Mutations in a minibinder against tumor necrosis factor ligand superfamily member 11

The target is tumor necrosis factor ligand superfamily member 11 from snakes (Serpentes).

Target sequence: MTAGTGKVNLTCWHHDKGWANVLNMTFSDGKLIANHDGFYYLYANVCFRHHETLGNLTGQTLQLMVYVIKTDVKRRNSVILMKGGSTKNWSGDSEFHFFSVNVGGFFKLKSGEIVSIQVSYPSLLDHSPEGTYFGAFKIRDSD

Starting binder sequence: GLALEVRMEPVKSQASPETAEAVRRNVIPRIQAAAPEVIRHLRLAGAKVGEELTVDLLPQLADGKLIRYELKLKIVPAN

The two are predicted to dock like this:
């Protein structure tokens, strides 16, 4: 079963007003770039919403997944740092409210590595900021 | 054991105080859920129990508006 591919766009902060944490990480085109080697805490919450306007989802089994991906651009190598999700079956009186996927963890990143978020079924995303968000901080240098 | 004390205060906000508080309520528990690993990494970095450290948190985005917080972490005794 293949997860749908998409990006949660962590709205670009192209405004140069000293808002970004440029000492340790940079946002660029919806991606988080590590500026220094170190151990980072990464967290994301992604909310999926059952939309009545999507017609009949009855009989479908959906894997609502969130993947946090690390990419080494020079080596063109990507790995999944963490993933979360749930399988939803629409064959009954399924709850049509929000379903939230929450992931978080500590990871060693090297300078220049990129962190991005991919989701299954991007058409089901609730883009509200209180339900879908991503954050990070560097806790310490690596050895 | 040890516990983690987390203080997260807006220092610059394009959003209302109510929105900044809502974001804070979402993020603090997430950091607290990682407390054992936060504490471990802080101790590896040389932090002492009772020492308050400022950590740069990526500015948070809420409804198209940015909020910069000052994040302070302290290792404290549990109880």

All structures and binding effects described here are computed predictions, with no experimental measurement behind them.

The first mutant combines R30->Q and H41->F in the binder's helix with L53->E in its second strand. R30 lies against target Y43 and hydrogen-bonds to N45 and N102, H41 touches target F39, F106, I139 and R140, and L53 has no stable partner. The mutant comes out ahead in the prediction and becomes the current lead. Q30 hydrogen-bonds to target N102 and the V103 backbone, F41 rests on target F39 and F106, and E53 forms a salt bridge with target R140. The new charge pair may help, but the three effects cannot be separated.

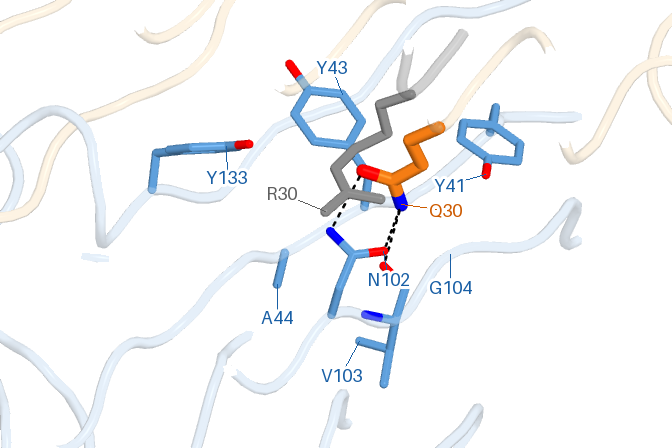
Binder R30->Q near target Y43, N102 and V103, with the old side chain gray, the new one orange and target residues blue. Dashes in these pictures mark polar contacts in a single prediction; the text goes by what most predictions agree on, which may be fewer bonds.

F41->Q replaces the ring resting on target F39 and F106. The prediction is about level with the current lead, which stays. Q41 keeps only the F106 contact, suggesting that an aromatic ring is dispensable here.

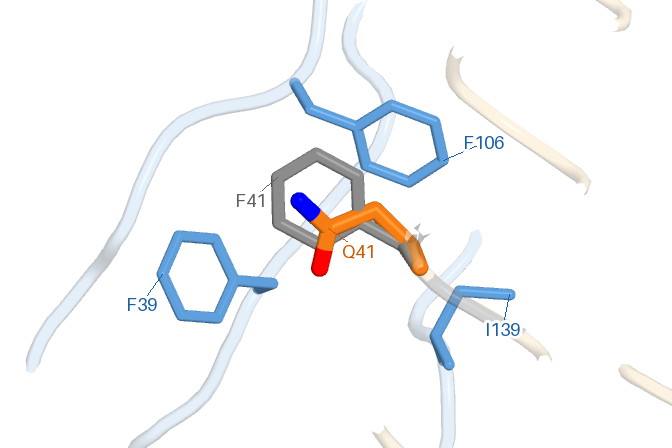
F41->Q beside target F39, F106 and I139, with the old binder laid onto the new pose.

In the third strand, L71->I alters a leucine that contacts target F137. This mutant falls behind and is dropped. I71 still touches F137, so the contacts do not explain the result.

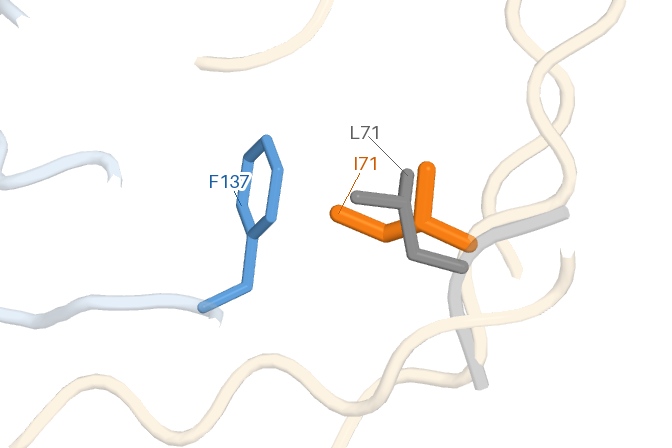
L71->I beside target F137.

A47->V changes a loop residue that grazes target R140, while Q60->V changes a second-strand residue that touches target W13 and F27 and pairs with the F134 backbone. The prediction puts the pair ahead, and both mutations enter the current lead. V47 still only grazes R140, and V60 makes light contact with target Y133 and F134. Valine's preference for strands might contribute, but the contacts offer no clear explanation and neither mutation is tested alone.

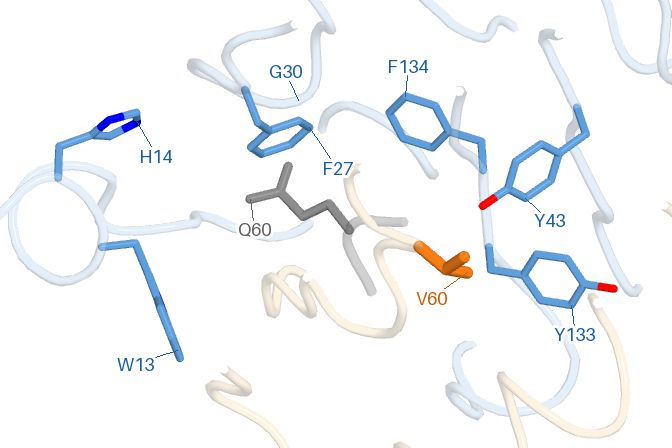
Q60->V among target W13, F27, Y133 and F134.

L42->D puts an acid where the helix meets target I139. It comes out behind, so leucine stays. D42 loses I139 and only brushes target R140, probably because a short, charged side chain is a poor partner for a hydrophobic surface.

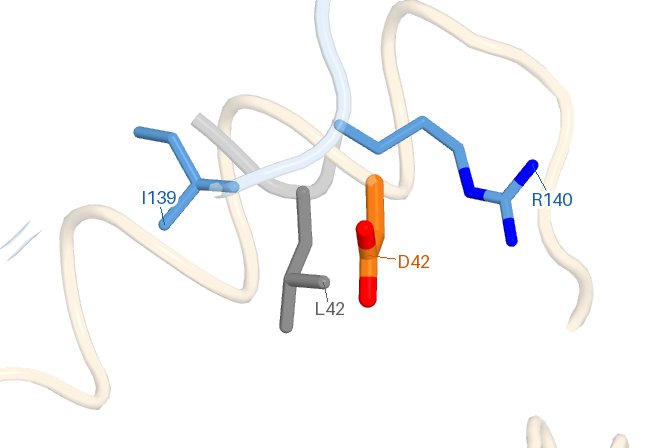
L42->D near target I139 and R140.

P59->N replaces a second-strand proline that skims target F134 and G135. This mutant moves ahead in the prediction and becomes the current lead. N59 hydrogen-bonds to target Y43 and lies against Y133, while binder L58 gains contact with target L32. The gain plausibly reflects a polar partner for the tyrosine hydroxyl, relief of proline's constraint on the strand, or both.

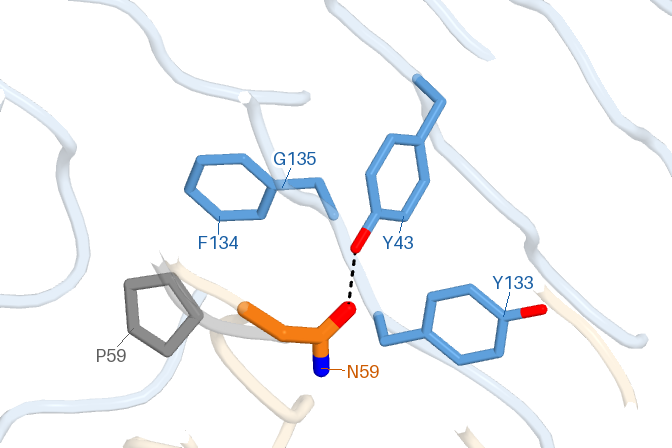
P59->N among target Y43, Y133, F134 and G135.

L73->E changes a third-strand leucine in marginal contact with target F137. The mutant lands far behind and is discarded. E73 scarcely reaches target F137 and I139, the binder shifts, and its A45 loses contact with target R140. A charge beside this hydrophobic patch may be costly, or leucine may support the binder's own fold.

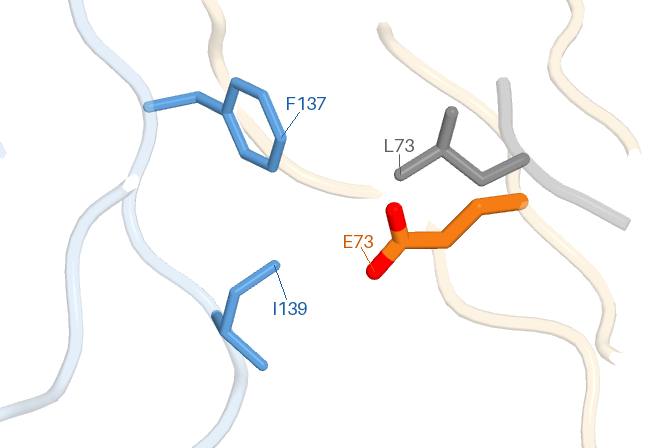
L73->E near target F137 and I139.

The next mutant pairs F41->E with V55->F. In the current lead, F41 touches target F39, F106 and I139, and second-strand V55 touches target F137. The result is essentially a tie, and neither is kept. E41 trades F39 for a salt bridge with target R140, and F55 adds target I139, but binder I31 and A34 lose their contacts with target F137 and Y41. These gains and losses may cancel.

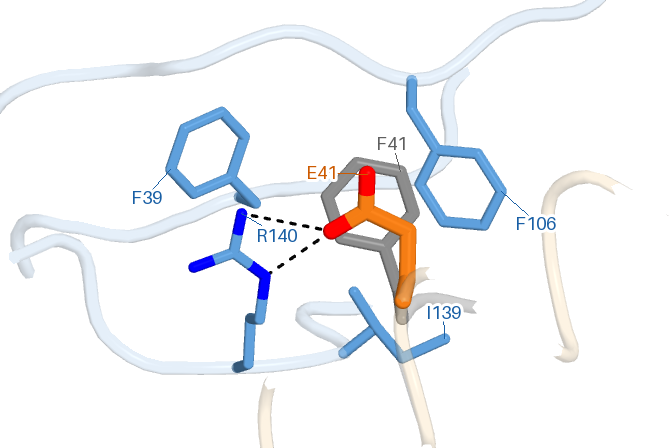
F41->E among target F39, F106, I139 and R140.

Q14->I, L57->W and R68->T come together. Loop residue Q14 has no lasting contact, second-strand L57 sits on target Y43 and F137, and third-strand R68 lies against target W19 and L23. The prediction places this mutant behind, leaving the current lead unchanged. W57 keeps F137 and hydrogen-bonds to Y43, neither I14 nor T68 engages the target, and binder L58 loses target L32. Tryptophan's bulk or the lost arginine contacts could be responsible.

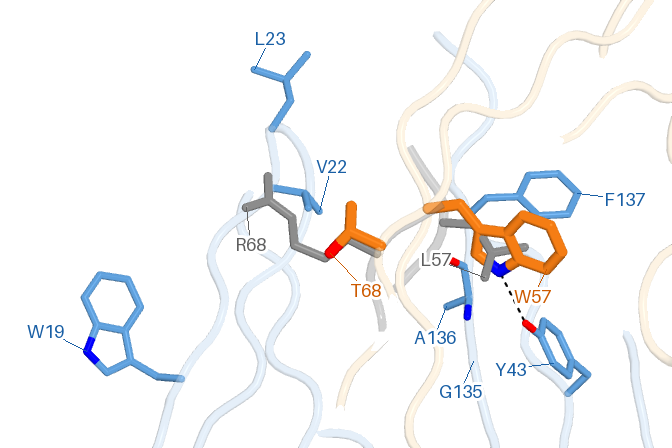
L57->W and R68->T with target W19, L23, Y43 and F137.

Q30->M and V38->F in the helix accompany the reversion V60->Q. Q30 hydrogen-bonds to target N102 and V103, V38 touches target F106, and V60 now contacts target F27, L32 and F134. The mutant comes out about even and is not adopted. M30 exchanges its hydrogen bonds for packing against target Y41, Y43 and N102, F38 adds target Y41 and F137, and Q60 retains F27 and the backbone bond to F134. Binder I31 and A34 again lose contacts, so larger side chains may simply redistribute the packing.

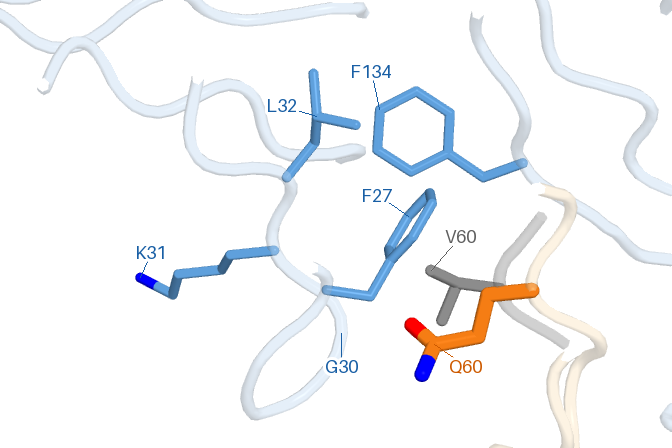
V60->Q beside target F27, L32 and F134.

V23->M lengthens a helix residue touching target E130 and Y133, and E53->D shortens the acid paired with target R140. The prediction hardly moves, and the current lead stands. M23 keeps the same neighbors and D53 keeps the salt bridge, suggesting that charge matters more than length at binder position 53.

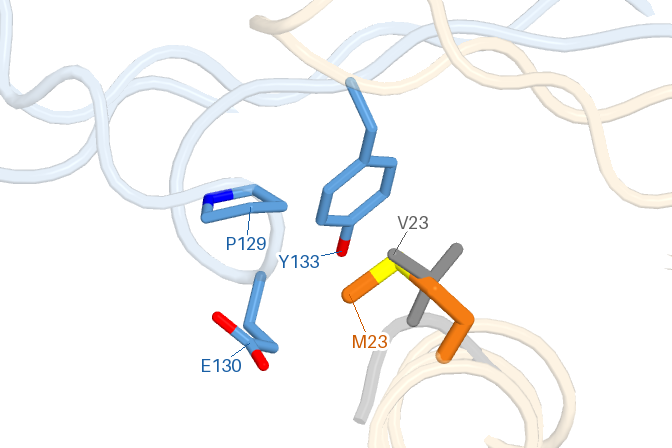
V23->M near target P129, E130 and Y133.

F41->Y is combined with the strand mutations L61->T and K65->V. F41 covers target F39, F106 and I139, L61 grazes target P129, T132 and Y133, and K65 has no regular partner. This mutant also finishes level and is set aside. Binder Y41 preserves the ring's contacts, T61 meets P129, and V65 just reaches target H14, consistent with a largely unchanged interface.

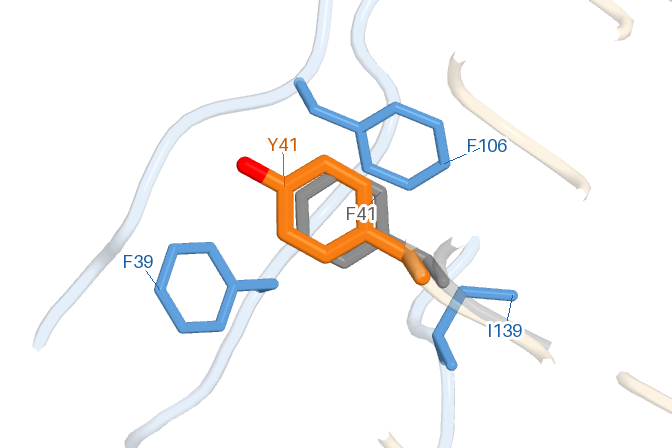
F41->Y beside target F39, F106 and I139.

A62->P alters a loop alanine that touches target T132 and shares a backbone hydrogen bond with it. The mutant is neither ahead nor behind, so alanine remains. P62 fits against target H127, P129 and T132 without that bond, and the added packing may offset its loss.

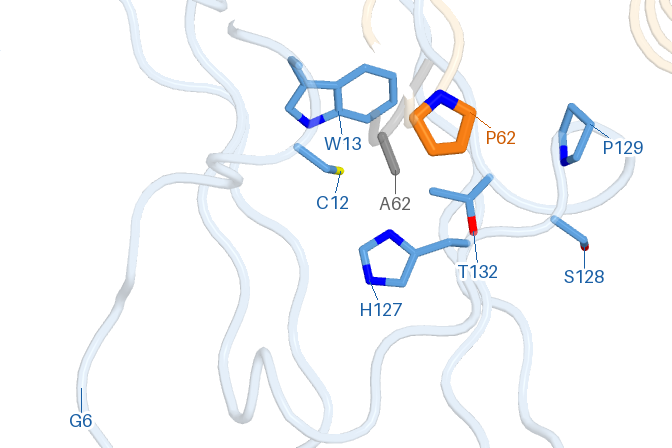
A62->P among target H127, P129 and T132.

A45->F enlarges a helix residue that sits against target R140 and bonds to it through the backbone, while V60->A trims the side chain touching target F27, L32 and F134. The pair comes out far behind in the prediction and is rejected. No reliable binding arrangement emerges, so new contacts cannot be assigned. Crowding near R140 and lost strand packing are both possible causes.

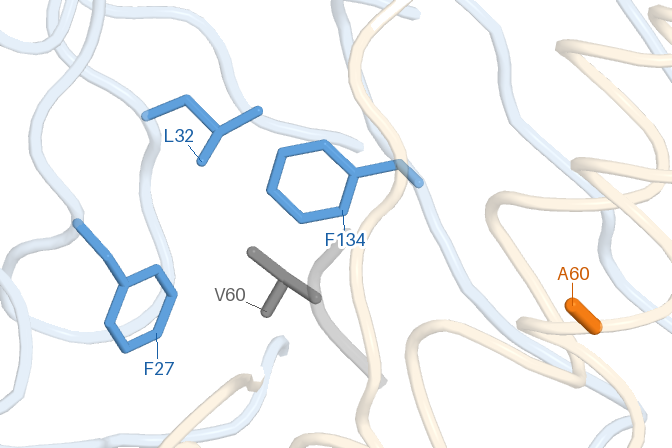
V60->A near target F27, L32 and F134, with the mutant laid onto the earlier design's pose.

V38->Y and R68->V change the residues touching target F106 and target W19 and L23, respectively. The prediction is roughly unchanged, and neither is carried forward. The binder shifts, Y38 reaches target Y41, F106 and F137, and V68 makes no lasting contact, while binder I31 and A34 lose their partners. The arginine contacts therefore seem either dispensable or replaceable.

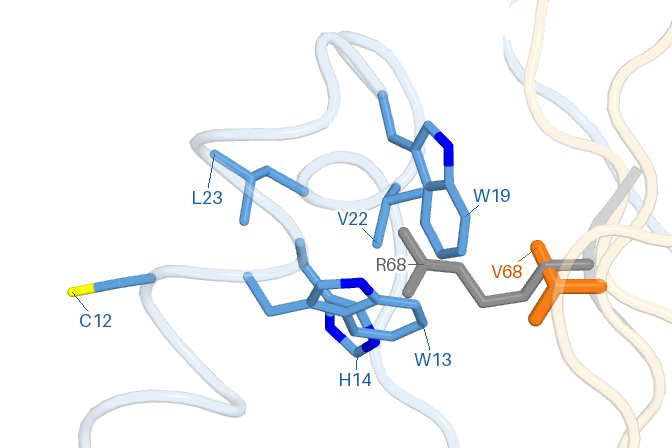
R68->V near target W13, W19 and L23.

L57->I changes the branching of the side chain on target Y43 and F137. It ties with the current lead, which is retained. I57 keeps both contacts, suggesting that either medium-sized aliphatic residue fits.

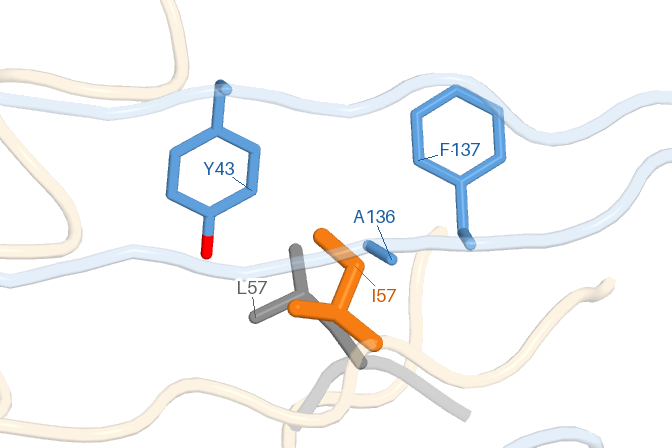
L57->I beside target Y43, A136 and F137.

The best design overall carries R30->Q, H41->F, A47->V, L53->E, P59->N and Q60->V. It comes out far ahead of the start in the prediction, with a confidently modelled interface.

Final binder sequence: GLALEVRMEPVKSQASPETAEAVRRNVIPQIQAAAPEVIRFLRLAGVKVGEEETVDLLNVLADGKLIRYELKLKIVPAN

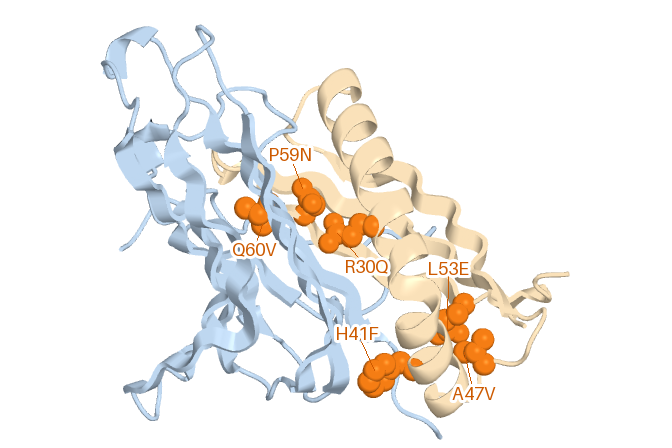
The final complex, with the target pale blue, the binder pale orange and side chains that differ from the start as orange spheres.

The predictions favor a binder that covers target F106, F137 and I139 with hydrophobic side chains, here I31, V38, L42, V55, L57 and L71. Leucine is preferred to isoleucine at binder position 71, whereas either serves at 57. They also favor backbone pairing of binder residues 58, 60 and 62 with target A136, F134 and T132, and asparagine at 59 to bond with target Y43. An acid at 53 facing target R140, glutamine at 30 and valine at 60 suit the modelled interface, although their individual benefits are unproven. Binder position 41 tolerates both aromatic and polar residues.

The predictions argue against acids at binder positions 42 and 73, a bulky 45 combined with a small 60, and the combination of Q14->I, L57->W and R68->T. Mutants with larger rings at 38 or 55 gain local contacts but show no net improvement in predicted binding.